# Fitting an antibody to a DUF35 surface of mixed charge

A surface that mixes positive, negative and oily groups is awkward to bind. Charges shed water reluctantly, and a side chain that suits one patch may repel the next. The target here, a DUF35 domain-containing protein from Candidatus Thorarchaeota, posed this problem to an antibody Fv. Every structure and binding effect described below was computed, not measured.

Target: MPGQTITSSKCNRCKRVIVPPRETCPYCGKSAGLMETLELPPRGVIQSHTTLRMPPEGFKAPLSMALVELEQGALILCLGSEQSSLPINIGDTVDIELDSQERFCFRVVS

Starting antibody: VH: EVKLVESGPELKKPGETVKISCKASGFTSTYDDMNWVKQAPGKGLKWMGWIDIGTGETTYADDFKGRFAFSLETSASTAYLQINNLKNEDTATYFCARGKDGSLILEYWGQGTTLTVSS VL: DIVMTQAPATLSVTPGDRVSLSCRASQSLRIFLYWYQQKSHESPRLLLKYGSTLMSGIPSRFSGSGSGSDFTLTINSVEPEDVGMYYCQNDRSLPWTFGGGTKLEIK

The predicted pose of the binder on its target:
């Protein structure tokens, strides 16, 4: 559903924003300061992508996957929307949604 | 367009104080940090620390605790690097650098301020 | 502190050569490694983020590979304009650190 935010955690020491939210920063370890909850817009920019020709069960071949950078530098791995046949390029802006199994999916916006 | 413009070259004597400015334009968020980076003549780049543009909180690398102070003038979109009790080893070019939209990646750099400390 | 070691210190090459610059970190960076070019009397210019993602406006002859603690910047066919210093940088953990640099010169 467009407009739903993505819940994340921000480390108050290194400022890295992490999805899904975490109680401890995986980059600073146990001595990190507090992790603050942060809601991010469900929109990002493709950093890399690949196509799986033999995807796992539950997916139709071929399956596109992309590393997407959200606001404040958070990185998520997303599945391609089955409804799009457009080329996927690094630098494309995408909207993020959850599928029926609550996995992140991307859709290229113009 | 996004741009960082630093103040001009400085010539100082040991024991003096310098304040270098970095004016930012074309940035729309306060999520970012302003980073300072030192480059001694003929040497590599050394991260000095940052100031959180939204909160004014500072973080200093160990070698830059004490005589170095970061500050902001938010009404002028300007960050400052102050160096007190200048030493000859402070002779360097000082860069401001930052990301955009909360990114930690140092994509945008000022042109550098050359400081010469000479007795 | 994560120590970043770059090799070689200097590369003297002929235009058209394929060159590789090494950056090794004292701890795993995962993907949090960045490459910069600094031409004489200029500020650093970000070439690659996340070890291998080419920044907009950077020529495609530049590429990055590696992950973890060993990273390589490759220039597939060196141009005379590529003369300068090349630095790697980590933002995996504070403090941010740079490598000592590799000087690229044309001969």

Numbering is sequential along each chain. Antibody residues are marked VH or VL, and unmarked residues belong to the target. Each design was made from, and compared with, the best so far: the incumbent.

## VH leucine 104 to tyrosine, VL phenylalanine 32 to tryptophan

Computed binding went down sharply. VH Leu104, in CDR-H3, had rested against Lys15 and Arg16, and VL Phe32, in CDR-L1, against Arg16, Tyr27 and Leu75. Two larger rings may have crowded Arg16, but the variant could not be placed reliably.

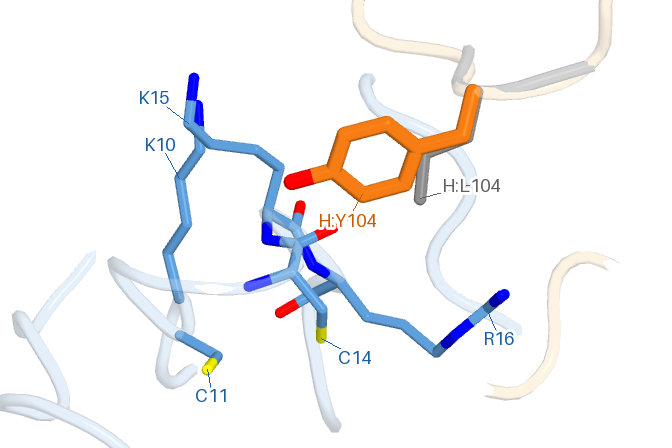
VH leucine 104 to tyrosine, overlaid on the earlier pose near Cys14, Lys15 and Arg16, with the old side chain gray, the new orange and target residues blue. Only one of the repeated predictions is pictured each time, with dashes for its possible hydrogen bonds; the text follows the consensus of the predictions, so the two can differ.

## VH aspartate 101 to glutamate, VH glycine 102 to phenylalanine

This design was far inferior by the score. In CDR-H3, VH Asp101 had shared a backbone hydrogen bond with Gln72, which VH Gly102 only grazed. Added bulk might have disturbed this close approach, though no dependable pose emerged.

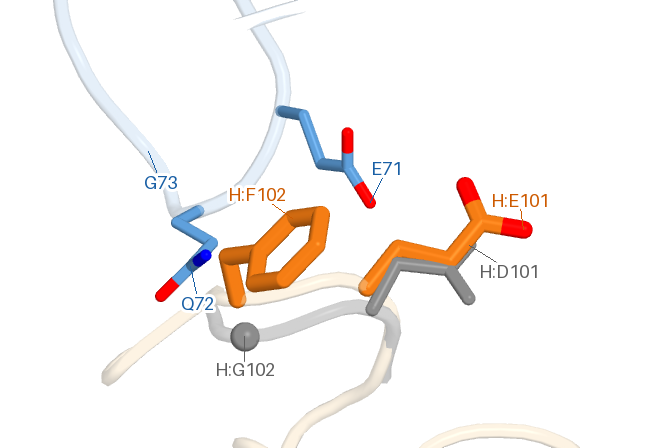
VH aspartate 101 to glutamate and glycine 102 to phenylalanine, overlaid on the earlier pose beside Glu71, Gln72 and Gly73.

## VH serine 103 to glutamine, VL tyrosine 50 to leucine

The pair was predicted to destabilize the complex greatly. VH Ser103 had hardly reached Glu69, whereas VL Tyr50, in CDR-L2, had hydrogen-bonded to it while lying against Gln47 and Leu75. Leucine cannot supply that bond, but the uncertain pose left the cause open.

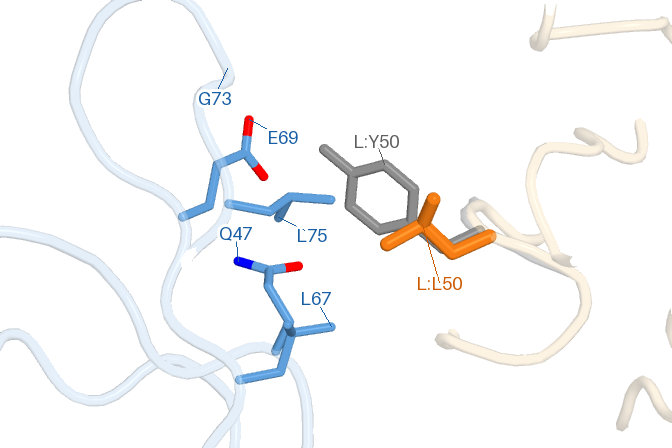
VL tyrosine 50 to leucine, overlaid on the earlier pose near Gln47, Glu69 and Leu75.

## VH leucine 104 to asparagine, VL arginine 30 to glutamate

Computed binding went up, and this design became the incumbent. VH Asn104 gave up leucine's packing and only brushed Cys14 and Arg16. VL Glu30, like the arginine before it, scarcely met Tyr27. These contacts did not explain the gain, although a more polar, less positive surface might suit the nearby basic residues.

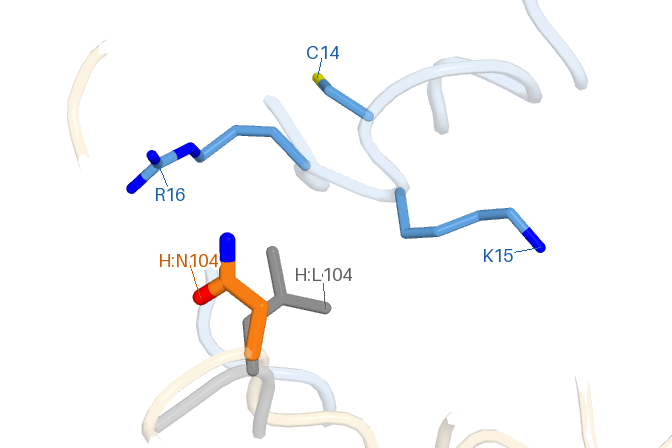
VH leucine 104 to asparagine, beside Cys14, Lys15 and Arg16.

## VH aspartate 101 to asparagine, VH serine 103 to glycine

The design was superior by the score, so both substitutions were carried forward. VH Asn101 kept the backbone bond to Gln72 and added a hydrogen bond to Leu70's backbone. VH Gly103 formed a backbone bond with Gln72, where serine had made no lasting contact, and VH Tyr31 gained packing and a hydrogen bond with Glu71. Shedding negative charge and loosening the loop plausibly helped together beside this acidic stretch.

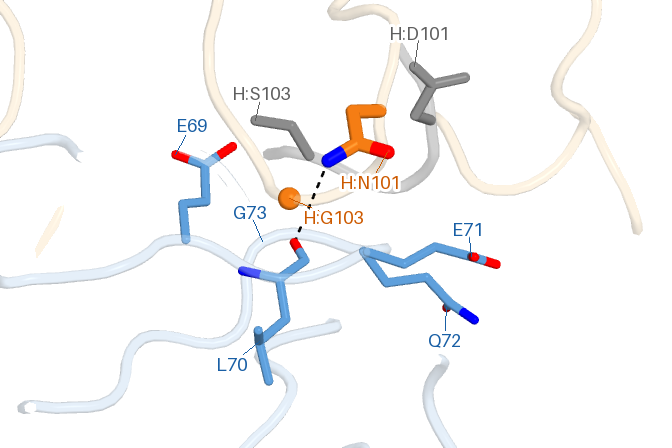
VH aspartate 101 to asparagine and serine 103 to glycine, along Glu69 through Gly73.

## VH tyrosine 31 to tryptophan, VL phenylalanine 32 to glutamate

Computed binding went down steeply. VH Trp31, in CDR-H1, still lay against Glu71 and Gln72 but lost tyrosine's hydrogen bond. VL Glu32 traded the ring's packing on Arg16, Tyr27 and Leu75 for a salt bridge to Arg16, while VL Arg92 lost its bonds to the Pro26 and Tyr27 backbone. One ion pair apparently could not repay those losses.

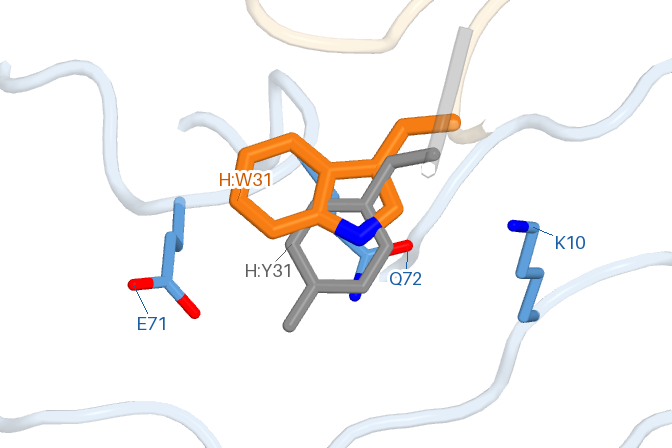
VH tyrosine 31 to tryptophan, with Lys10, Glu71 and Gln72.

## VH asparagine 101 to threonine, VH glycine 102 to asparagine

By the score, this design was about level with the incumbent, which stayed. VH Thr101 held Gln72's backbone but released Leu70's, and the hydrogen bonds from VH Tyr31 to Glu71 and VH Asn104 to Cys14 disappeared. New packing, by VH Asn102 on Gln72 and Gly73 and by VL Tyr50 on Glu69, may have compensated.

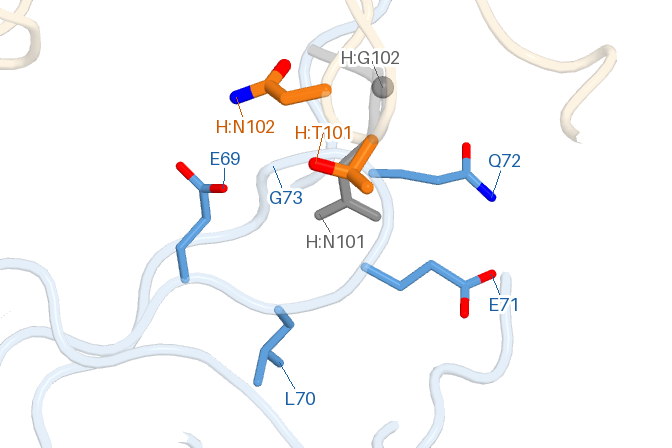
VH asparagine 101 to threonine and glycine 102 to asparagine, near Leu70, Gln72 and Gly73.

## VH glycine 102 to glutamate

This substitution was predicted to destabilize the complex. Glycine had lightly touched Gln72 and Gly73; glutamate brought a negative charge close to Glu69, making repulsion the likely cost. Contacts with Glu71 also shifted from VH Tyr31 to VH Asn101.

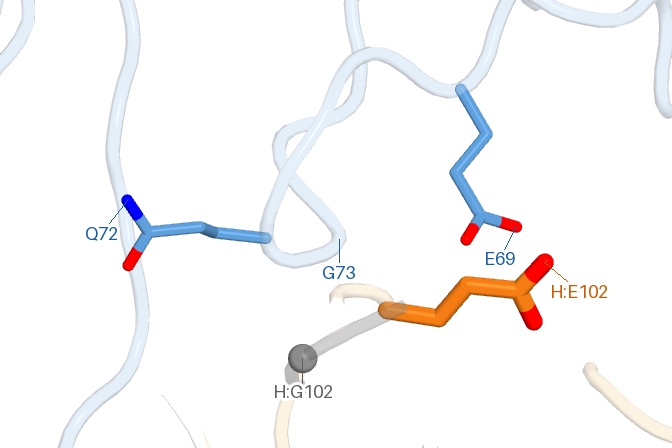
VH glycine 102 to glutamate, with Glu69, Gln72 and Gly73.

## VH asparagine 101 to serine, VL leucine 94 to alanine

The result was much inferior by the score. VH Ser101 kept only the backbone bond to Gln72. In CDR-L3, VL Ala94 lost leucine's hold on Arg13 and Cys14, although VL Trp96 gained contact with Cys14. Either shortened side chain could have been responsible.

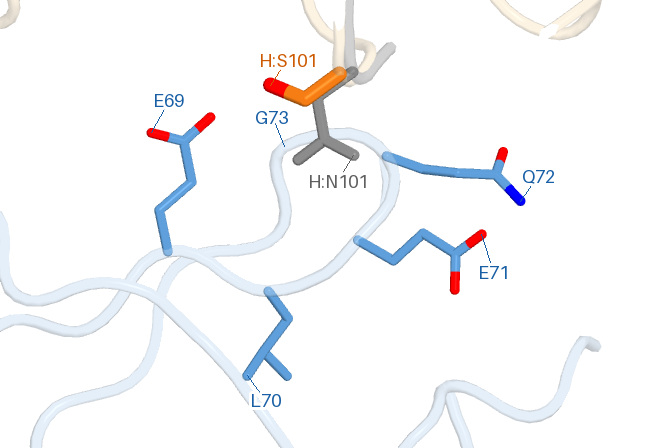
VH asparagine 101 to serine, near Leu70, Glu71 and Gln72.

## VH tyrosine 31 to serine, VL tyrosine 50 to lysine

Computed binding went down a long way, and no trustworthy pose was found. Each tyrosine had combined ring packing with a hydrogen bond to a glutamate, VH Tyr31 at Glu71 and VL Tyr50 at Glu69. Serine and lysine can donate such bonds, but neither offers a flat face.

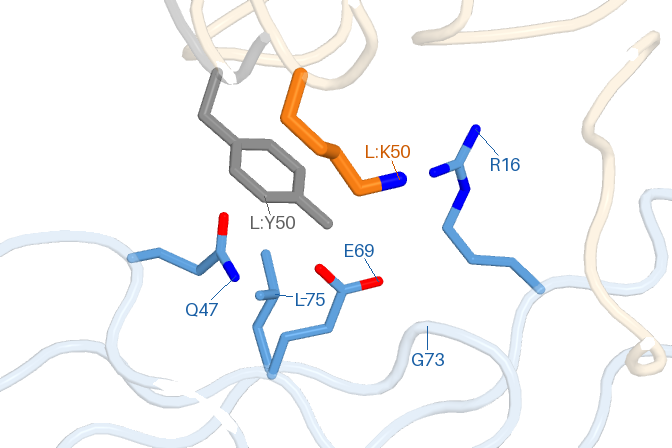
VL tyrosine 50 to lysine, with Gln47, Glu69 and Leu75.

## VH aspartate 52 to asparagine, VL tyrosine 50 to glutamine

These substitutions were predicted to destabilize the complex severely. One removed the CDR-H2 charge paired with Lys15, and the other the ring against Gln47 and Leu75. Neutral amides presumably replaced these poorly, though the new contacts could not be established.

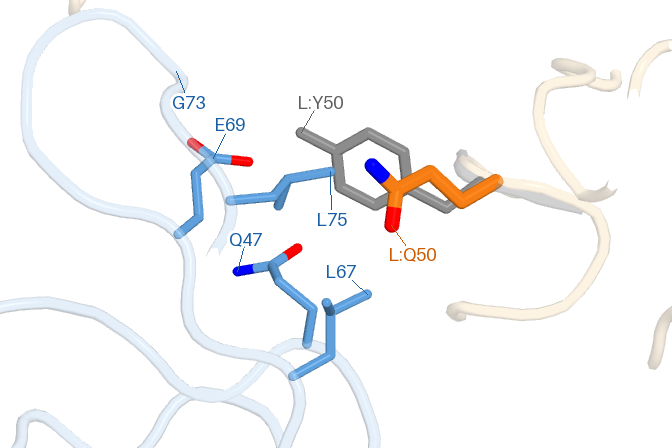
VL tyrosine 50 to glutamine, overlaid on the earlier pose near Gln47, Glu69 and Leu75.

## VL aspartate 91 to glycine

Computed binding went up, making this the new incumbent. Glycine surrendered the CDR-L3 salt bridge to Arg16 but kept the backbone hydrogen bond. VL Arg92 gained a backbone bond to Arg16 while losing its bond to Tyr27, and VH Asn101 added bonds to Glu69 and Gln72's backbone. Removing the side chain may have let the interface settle more closely.

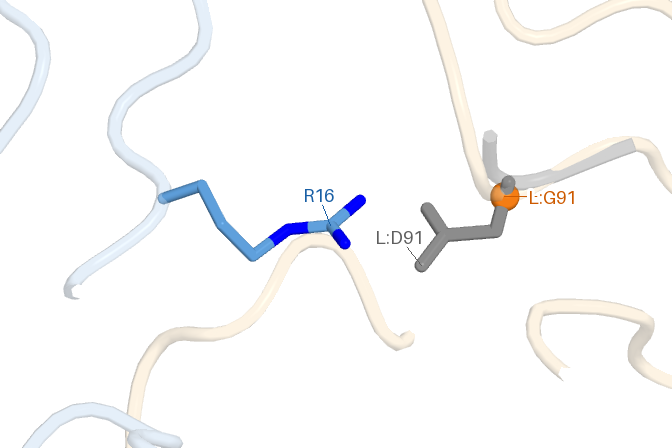
VL aspartate 91 to glycine, beside Arg16.

## VL lysine 49 to aspartate, VL arginine 92 to histidine

This design was inferior by the score. VL Lys49, a framework residue, had hydrogen-bonded to Gln47 and formed a salt bridge with Glu69; aspartate merely skimmed Gln47. VL His92 preserved arginine's contacts with Arg16 and Tyr27, so the charge reversal seemed the likelier cause, even though VH Lys100 picked up Glu69.

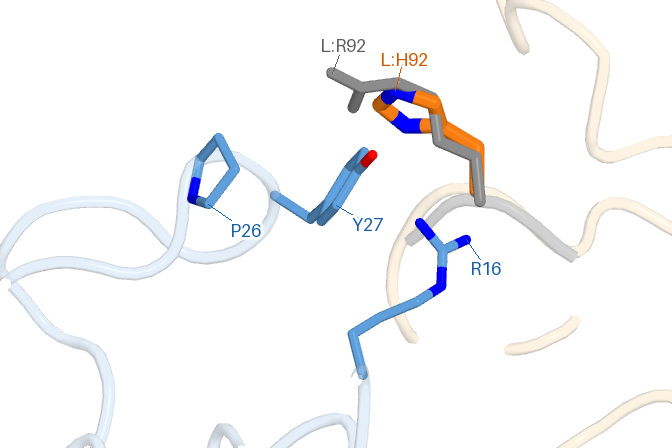
VL arginine 92 to histidine, with Arg16, Pro26 and Tyr27.

## VH aspartate 33 to tyrosine, VL tyrosine 50 to arginine

A large drop in computed binding followed. VL Arg50 found plausible partners, bonding to Gln47, pairing with Glu69 and touching Leu75. But VH Tyr33, in CDR-H1, only leaned on Lys15, which lost its salt bridges to both VH Asp33 and VH Asp52. Leaving that charge unpaired probably contributed.

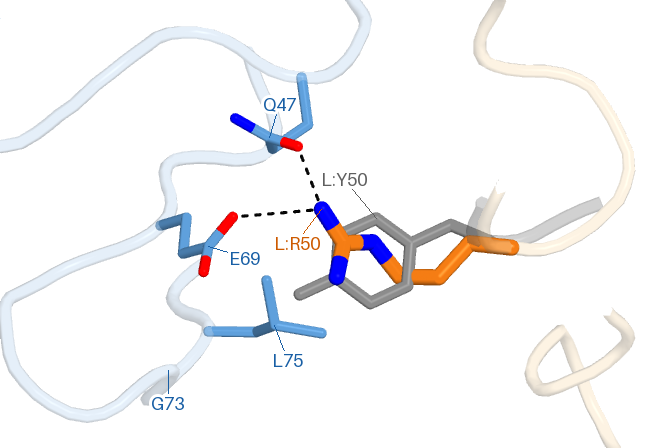
VL tyrosine 50 to arginine, with Gln47, Glu69 and Leu75.

## VL tyrosine 50 to tryptophan

The substitution was predicted to destabilize the complex. Tryptophan covered Gln47, Glu69 and Leu75 but lost the hydrogen bond to Glu69, and VL Thr53 let go of Gln47. Tyrosine's size and hydroxyl seemed to matter beyond simple aromaticity.

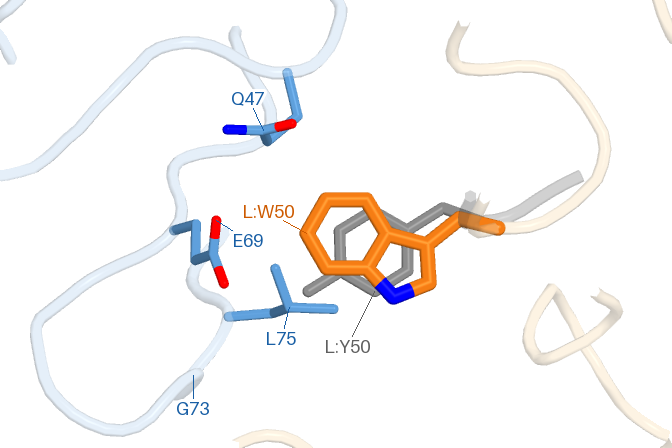
VL tyrosine 50 to tryptophan, with Gln47, Glu69 and Leu75.

## VL phenylalanine 32 to tryptophan, VL arginine 92 to lysine

Computed binding was essentially unchanged, and the incumbent remained. VL Trp32 met the same Arg16, Tyr27 and Leu75 patch, while VL Lys92 kept the Arg16 backbone bond and Tyr27 packing. This tolerance hinted that VH Tyr104 had been the trouble in the first design, although the backgrounds differed.

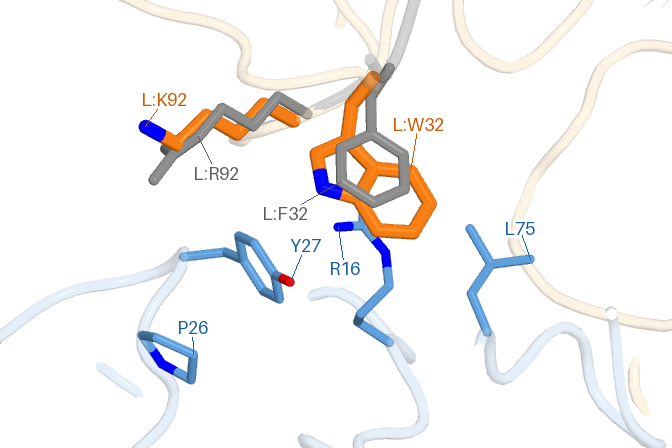
VL phenylalanine 32 to tryptophan and arginine 92 to lysine, with Arg16, Tyr27 and Leu75.

## What this target wants from a binder

The best design carried five substitutions, leaving VH Asn101, VH Gly103, VH Asn104, VL Glu30 and VL Gly91. It was far superior to the start by the score, with a confidently predicted interface.

Final antibody: VH: EVKLVESGPELKKPGETVKISCKASGFTSTYDDMNWVKQAPGKGLKWMGWIDIGTGETTYADDFKGRFAFSLETSASTAYLQINNLKNEDTATYFCARGKNGGNILEYWGQGTTLTVSS VL: DIVMTQAPATLSVTPGDRVSLSCRASQSLEIFLYWYQQKSHESPRLLLKYGSTLMSGIPSRFSGSGSGSDFTLTINSVEPEDVGMYYCQNGRSLPWTFGGGTKLEIK

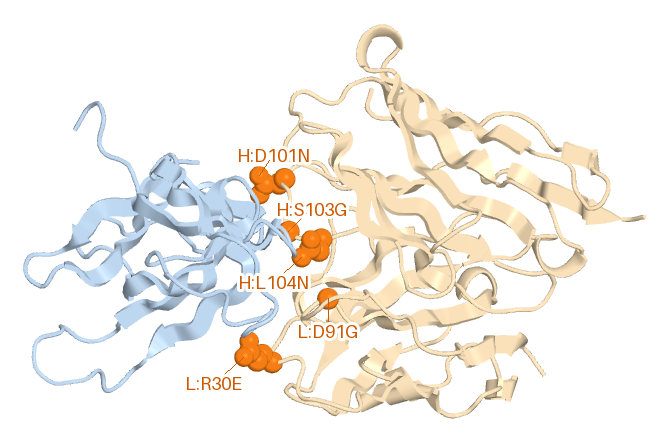
The whole final complex, with the target pale blue, the antibody pale orange and substituted side chains as orange spheres.

At the basic patch, the predictions favored acidic VH Asp33 and VH Asp52 around Lys15, with VH Trp50 alongside. Arg16 was better served by backbone bonds from VL Gly91 and VL Arg92 than by an aspartate at VL 91. They also favored an aromatic ring at VL 32 against Tyr27 and Leu75, VL Leu94 against Arg13 and Cys14, and polar VH Asn104 at Cys14's backbone.

Along the acidic stretch, they favored a compact, neutral CDR-H3 segment at VH 101 to 103, positive VL Lys49, and tyrosines at VH 31 and VL 50 that both packed and donated hydrogen bonds. Much of this evidence came from paired substitutions, so individual preferences remained tentative. The changes to avoid, by these predictions, were adding negative charge near Glu69, leaving Lys15 unpaired, crowding CDR-H3 with large rings and replacing VL Tyr50.